# Reading a minibinder's interface with a NADAR domain protein

The starting design is a helical minibinder of 77 residues, modelled against a NADAR domain-containing protein from Rotaria sp. Silwood1. Its second helix lies across the target and supplies most of the interface.

Starting design: QNLFELSFEEIVKGLSKKDIKIMIRLFTDIDAFNAGLLSKKDIKKLKKYLKKTIKKYPKDSIIGRMARNFYKIIKKQ

Target: MEEDSLYFYHHNDSFGEFSNLYPSPIELDGHTWPTTEHYFQAQKFISDETHFHNVLQLPKPIEALFYSRKHQSAVRSDWAQMKDGIMLKACMAKFKQHLWLQ

Computed backbone of the complex, before any changes:
């Protein structure tokens, strides 16, 4: 599985890795996520309660990425179709909760 | 009207995959700027990208509105 975050949505001259790693908690889907990266990686395991909650508990966003790489066989089968919308949803939630409305 | 009064599901209905990726980049770039994480060189690159995006997308499109609003935010700096 190729890079599915940290750098996936960012090419030359973009800065999204800063946003995904910056500790700005978001409220989404009934949980408080430490970063957008945590949310993104946990969605890979939406049907696997154990993996999902393990990702939520990780202290650093880079650990969420490494966790999903380690457990690629448990990633949801529709991930390729869903990942862009999932990332946009997280980014919009972060912007609404922390940036736009202030 | 207000771009962010609509639910996520309503906003993405009319967006191509390319548009979704552009919106992700716009949100993440402005977030990095607001957090103070961009160098002067990075801010210059971001301004250039926003100018190009403003030229490509009309005022009444989601991406056009985002780019114009974000450019105003950065221009104040």
């Amino acid at each position: 599985m190729e890079e599915d975050s940290l750098y996936f949505y960012h090419h030359n001259d973009s800065f999204g890795e800063f946003s995904n790693l910056y500790p700005s908690p978001i409220e989404l889907d009934g949980h408080t996520w430490p970063t957008t990266e945590h949310y993104f990686q946990a969605q890979k395991f939406i049907s696997d309660e154990t993996h999902f909650h393990n990702v939520l508990q990780l202290p650093k966003p880079i650990e969420a990425l490494f966790y999903s790489r380690k457990h690629q066989s448990a990633v949801r089968s529709d991930w390729a179709q869903m990942k862009d919308g999932i990332m946009l949803k997280a980014c919009m939630a972060k912007f609404k909760q922390h940036l736009w409305l202030q | 009207q207000n771009l962010f009064e609509l639910s996520f599901e309503e906003i993405v209905k009319g967006l191509s995959k390319k548009d979704i990726k552009i919106m992700i980049r716009l949100f993440t770039d402005i977030d990095a700027f607001n957090a103070g994480l961009l160098s002067k060189k990075d801010i210059k690159k971001l301004k250039k990208y926003l100018k190009k995006t403003i030229k490509k997308y009309p005022k009444d499109s989601i991406i056009g509105r985002m780019a114009r609003n974000f450019y105003k935010i950065i221009k104040k700096q």

Binder F8, I11, I20, M23, I24 and F27 cover a largely hydrophobic helical surface around target L88 and M92. Further along, binder D31 pairs with target K94, and binder L37 rests on target F18. All structures and binding verdicts here are computed, and none has been checked by experiment.

Each round mutates the incumbent, the best design so far.

## Round 1: L26I

Problem: Binder L26, in helix 2, has no steady target contact. What's the binding verdict on L26I?

Solution: Unfavorable: weaker predicted binding. I26 also stays clear of the target, and binder A35 loses target Y22. The contacts offer no clear explanation, and the starting design stays.

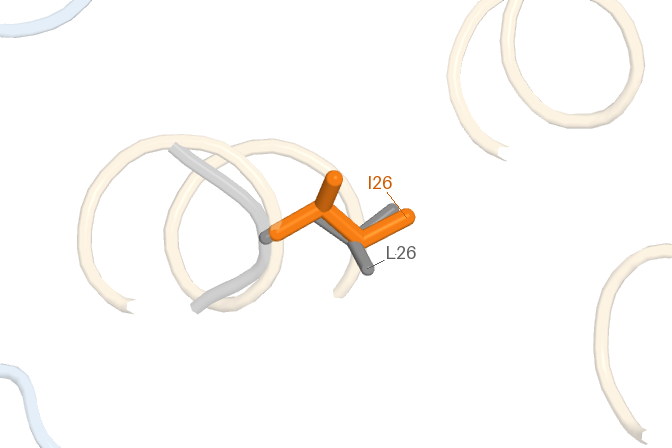
L26I, with the old side chain gray and the new one orange; target residues, blue in other close-ups, are too distant to draw. In every panel, a dashed line is a polar contact in that particular model; the description keeps to bonds found in a majority of the models.

## Round 2: F8M, E9D, N34H

Problem: In helix 1, binder F8 touches target G85, L88, K89 and M92. Binder E9 and, in helix 2, N34 lack steady partners. Does the F8M, E9D, N34H variant enhance binding?

Solution: Yes, it enhances predicted binding and becomes the incumbent. M8 sits against target K89, M92 and A93, D9 forms a salt bridge with K89, and H34 meets target L99. Any of the three could contribute.

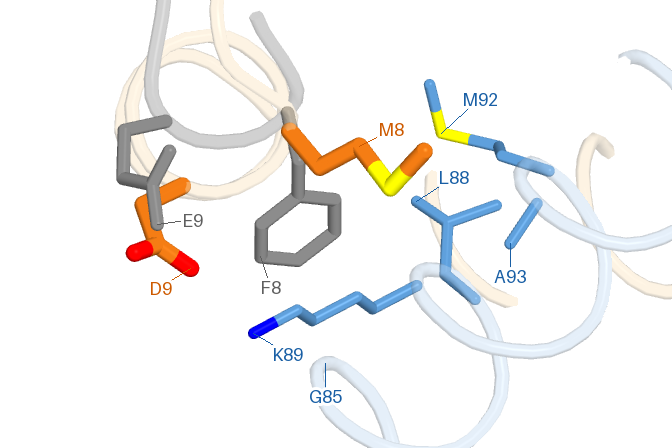
F8M and E9D beside target G85, L88, K89, M92 and A93.

## Round 3: H34P

Problem: Binder H34 leans on target L99. Is binding enhanced by H34P?

Solution: No, predicted binding is diminished, so H34 stays. The binder shifts, with P34 against target Y22 and W100. Proline lacks a backbone NH and may distort the end of helix 2.

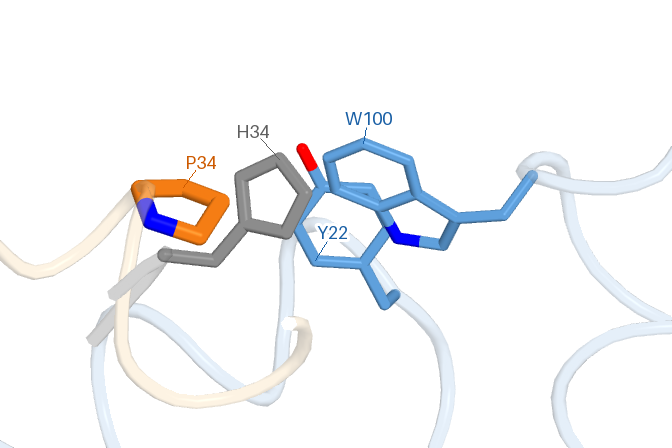
H34P near target Y22 and W100, with the old binder overlaid on the new pose.

## Round 4: A32E

Problem: Binder A32, in helix 2, grazes target F15 and F18. What's the call on A32E: keep, cut or indifferent?

Solution: Cut; modelled binding worsens. E32 hydrogen-bonds to target H10, but the binder moves and its I24 and R25 lose contacts. A carboxylate probably suits this aromatic neighborhood poorly.

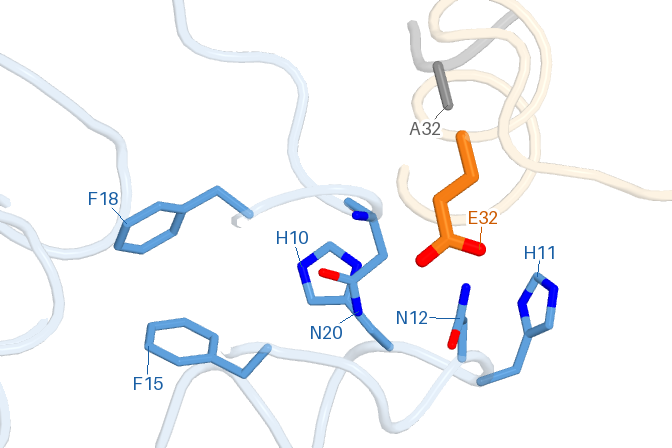
A32E among target H10, F15 and F18.

## Round 5: D31E

Problem: Binder D31, in helix 2, hydrogen-bonds to target S19 and forms a salt bridge with target K94. Should D31E be considered a gain-of-binding variant?

Solution: Yes, it gains predicted binding and is carried forward. E31 keeps both interactions and reaches target W100 and L101, while binder H34 bonds to the L101 backbone. The extra methylene apparently adds reach without sacrificing the charge pair.

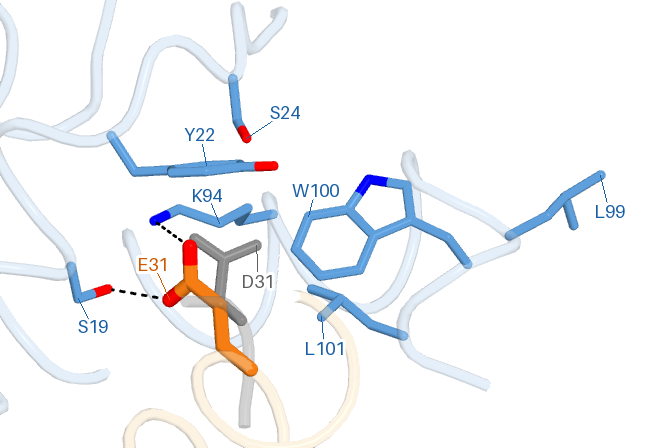
D31E with target S19, K94, W100 and L101.

## Round 6: M8H, L15M, I30F

Problem: Binder M8 contacts target K89, M92 and A93. Binder L15, in a loop, brushes target L88, and binder I30, in helix 2, skims target L101. What's the verdict on M8H, L15M and I30F?

Solution: Unfavorable: much weaker predicted binding, so the incumbent holds. H8 bonds to the target G85 backbone, F30 meets target W100 and L101, and M15 has no steady partner. The pose changes and binder D9 loses its salt bridge. Polar histidine may fit poorly, but its effect is not isolated.

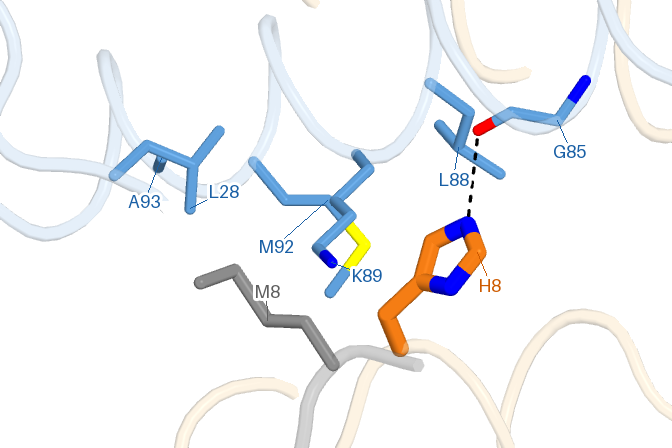
M8H beside target G85, K89, M92 and A93.

## Round 7: I24Y, D29V, E31K

Problem: In helix 2, binder I24 lies on target D84, M87 and L88, binder D29 grazes target F15, and binder E31 pairs with target K94. Does combining I24Y, D29V and E31K enhance binding?

Solution: No, it sharply reduces predicted binding and is dropped. No reliable placement emerges. K31 plausibly repels target K94, and tyrosine may crowd the space I24 fills.

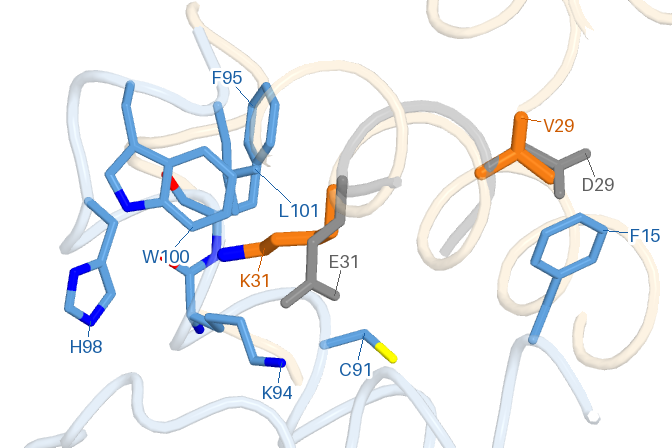
E31K and D29V overlaid on the incumbent's pose, near target F15, K94 and W100.

## Round 8: L6E, T28R, H34N

Problem: Binder L6, in a loop, now has no steady contact. In helix 2, binder T28 touches target F15 and S19, and binder H34 touches target W100 and L101. Is binding enhanced by L6E, T28R and H34N?

Solution: Yes, predicted binding is enhanced, giving a new incumbent. In a shifted pose, R28 hydrogen-bonds to target S19 and N20, and N34 to the backbone of target W100 and L101. E6 stays free, while binder L3 gains target F95. Arginine's long reach may help, though the mutations share the credit.

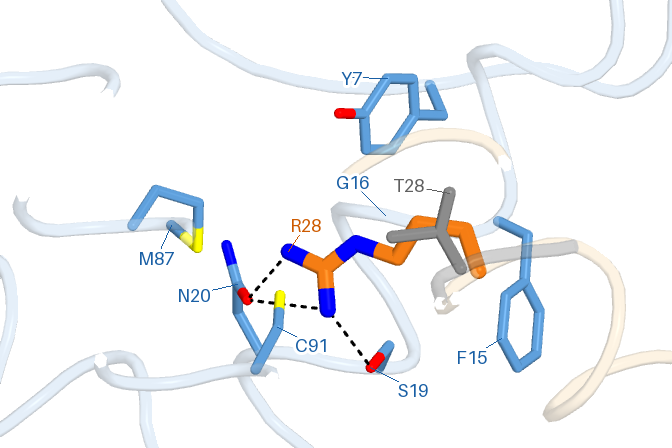
T28R among target F15, G16, S19 and N20.

## Round 9: L3K, F4Y, A32R

Problem: Binder loop residues L3 and F4 cover target F95, with F4 also on target M92. Binder A32 touches target F15. Keep, cut or indifferent for L3K, F4Y and A32R?

Solution: Cut; predicted binding worsens greatly, and the binder's position becomes uncertain. All three mutations bring polar or charged groups to hydrophobic contacts, a likely cause.

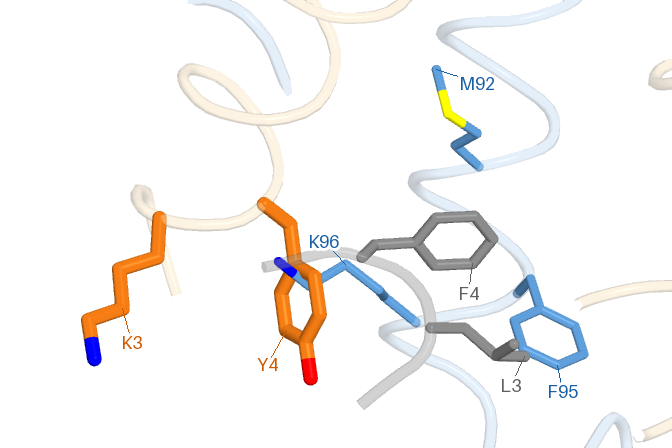
F4Y and L3K overlaid on the incumbent's pose, beside target M92, F95 and K96.

## Round 10: M8A, L46A, Y49W

Problem: Binder M8 rests on target K89, M92 and A93, while binder L46 and Y49, in helix 3, lack steady contacts. Do M8A, L46A and Y49W make a gain-of-binding variant?

Solution: No, the predicted effect is about neutral, and the incumbent stays. A8 retains target M92, A46 and W49 remain uninvolved, and binder F70 loses target F95. Position 8 seems not to require bulk.

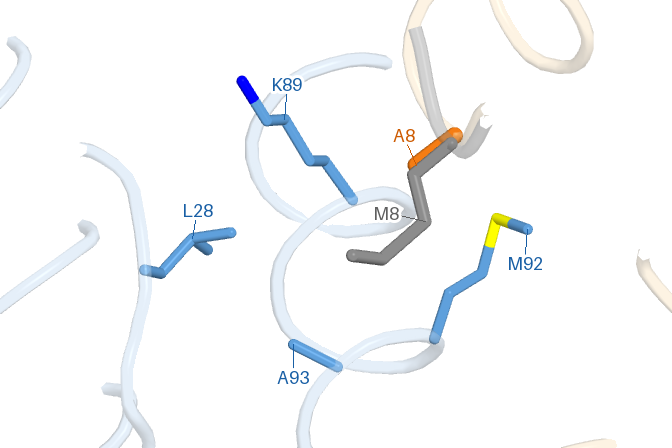
M8A beside target L28, K89, M92 and A93.

## Round 11: M8F, I20R, N34F

Problem: Binder M8 sits by target M92, binder I20 in helix 2 covers target D84, G85 and L88, and binder N34 bonds to the target backbone. What's the verdict on M8F, I20R and N34F?

Solution: Unfavorable: weaker computed binding, so none is kept. Binder F8 spreads further over the target, but R20 holds only target L88, and F34 trades its hydrogen bonds for contact with target L99. Those losses may outweigh the added packing.

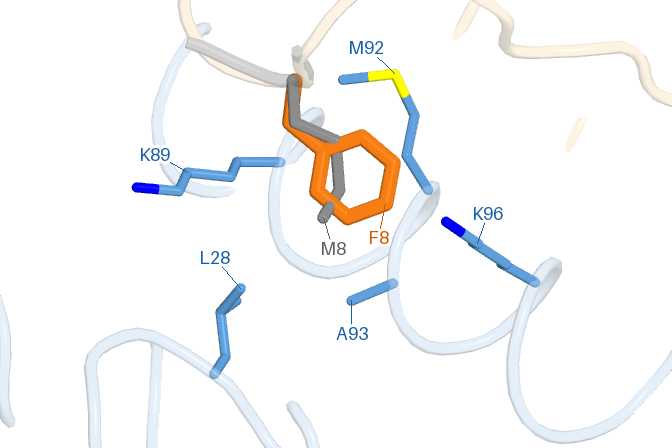
M8F with target L28, K89, M92, A93 and K96.

## Round 12: L15D, L37N, F70V

Problem: Binder L15 brushes target L88, binder loop residue L37 touches target F15, and binder F70, in helix 4, meets target F95. Does the L15D, L37N, F70V variant enhance binding?

Solution: No, predicted binding falls steeply, and the variant is discarded. It has no dependable pose. Losing hydrophobic bulk could damage the interface, the binder's own core, or both.

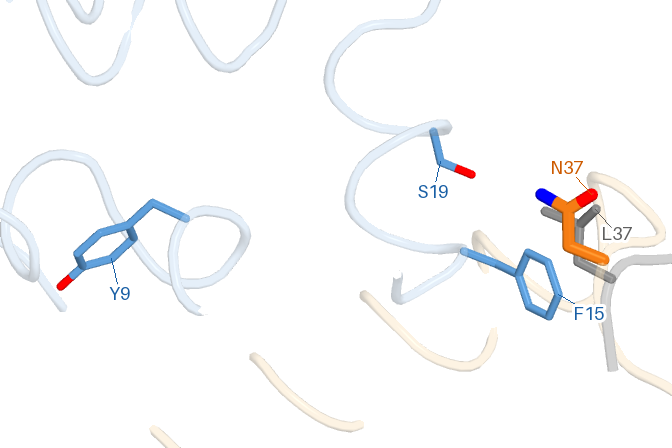
L37N near target Y9, F15 and S19.

## Round 13: E31D

Problem: Binder E31 touches target F15, W100 and L101 and bonds to target S19 and K94. Is binding enhanced by E31D?

Solution: No, it is diminished in the prediction, so E31 stays. D31 keeps both polar partners but loses those hydrophobic ones, and as the pose shifts, binder R28 leaves target S19. Together with round 5, this suggests that length matters even at equal charge.

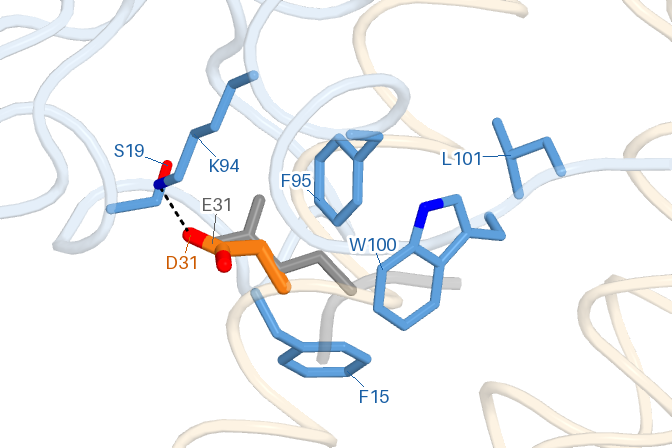
E31D among target F15, S19, K94, W100 and L101.

## Round 14: F27Q

Problem: Binder F27, in helix 2, nestles among target L88, C91, M92 and F95. What's the call on F27Q?

Solution: Cut; modelled binding worsens drastically, and the binder cannot be placed reliably. Glutamine probably fails to fill this hydrophobic hollow and leaves its amide short of partners.

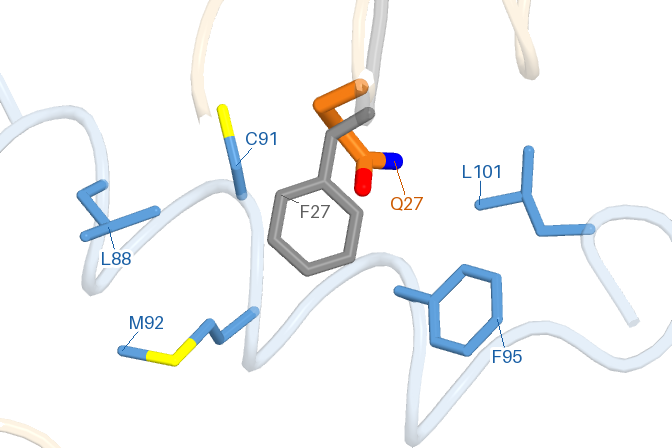
F27Q overlaid on the incumbent's pose, with target L88, C91, M92 and F95.

## Round 15: M23V

Problem: Binder M23, in helix 2, lies against target L88. Should M23V count as a gain-of-binding variant?

Solution: No, it suffers a large predicted loss, so M23 stays. V23 still touches L88, though the binder moves, and the contacts alone explain little. Short, branched valine may disturb the helix or its packing.

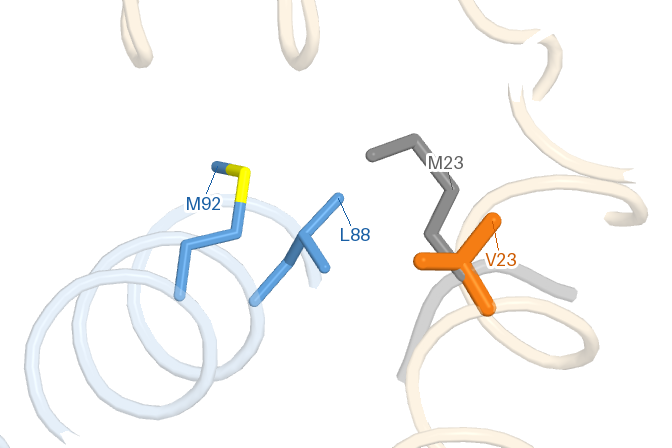
M23V beside target L88 and M92.

## Round 16: K17S

Problem: Binder K17, early in helix 2, only just reaches target Q81. What's the binding verdict on K17S?

Solution: Indifferent: no real predicted change, and the incumbent holds. S17 has no steady contact, suggesting that this edge contributes little.

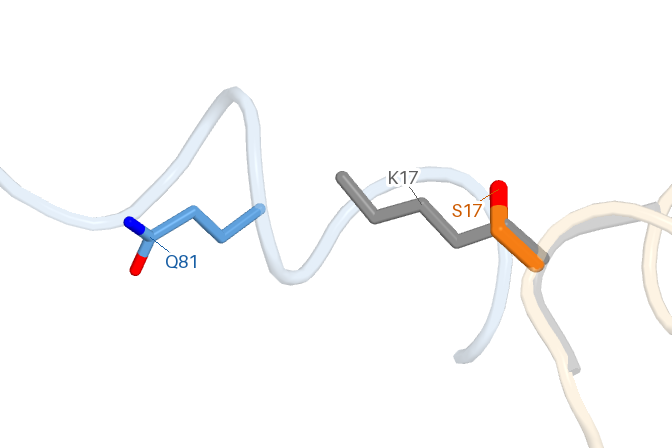
K17S near target Q81.

## Round 17: M23Y

Problem: Binder M23 contacts target L88 with a flexible, unbranched side chain. Does M23Y enhance binding?

Solution: No, it greatly reduces predicted binding and is rejected. No trustworthy pose results. The rigid ring may be too bulky, and since valine also fares badly, the site appears sensitive to shape.

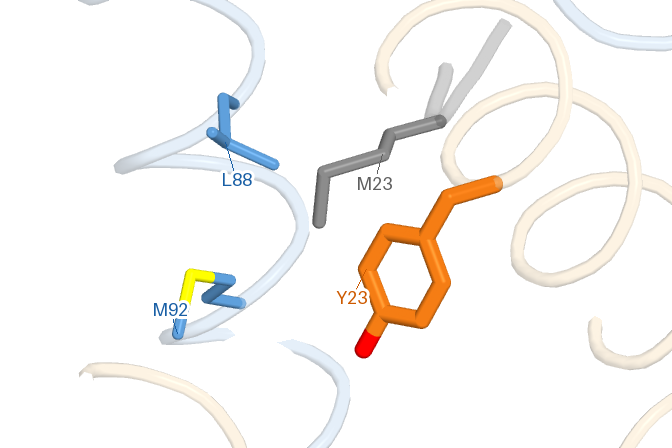
M23Y beside target L88 and M92.

## Round 18: L3K, F27M, R28H

Problem: Binder L3 touches target F95, binder F27 fills the hollow beside it, and binder R28 bonds to target S19 and N20. Is binding enhanced by L3K, F27M and R28H?

Solution: No, predicted binding is greatly diminished, and the incumbent stands. In an altered pose, K3 has no steady contact, M27 misses target L88, and H28 touches target G16 and C91 without arginine's hydrogen bonds. Each loss could contribute.

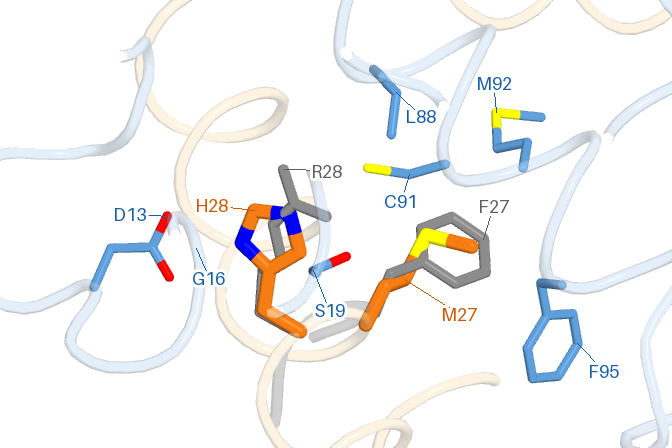
R28H and F27M with target G16, S19, L88, C91, M92 and F95.

## What the target wants from a binder

The best design is the round 8 incumbent: QNLFEESMDEIVKGLSKKDIKIMIRLFRDIEAFNAGLLSKKDIKKLKKYLKKTIKKYPKDSIIGRMARNFYKIIKKQ

It carries L6E, F8M, E9D, T28R and D31E, with position 34 back to asparagine. Its interface is confidently modelled, and its predicted binding is far better than the starting design's.

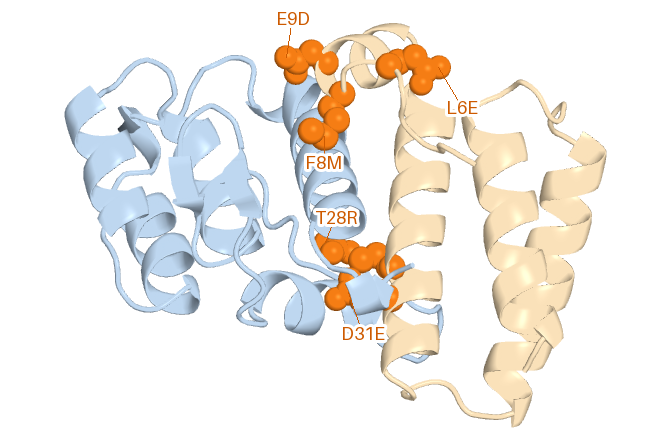
The final complex, with the target pale blue, the binder pale orange and the mutated side chains as orange spheres.

The predictions favor a well-fitted hydrophobic face against target L88, C91, M92 and F95. Single mutations give the clearest support to phenylalanine at binder position 27 and methionine at 23. Binder L3, F4, I20, I24 and F70 extend this face, and binder L37 covers target F15, although these are tested only in combination.

Beside that face, the predictions favor long polar side chains. Glutamate at binder position 31 beats aspartate in both comparisons, pairing with target K94 while reaching W100 and L101. Binder R28 and N34 supply hydrogen bonds and D9 a salt bridge, each supported only by grouped mutations. Binder positions 8, 17, 46 and 49 tolerate some change.

The predictions argue against polar groups on the hydrophobic face, valine or tyrosine at binder position 23, isoleucine at 26, glutamate at 32, proline at 34 and probably lysine at 31. They also favor protecting established interactions, since several variants gain new contacts, lose old ones and fare worse.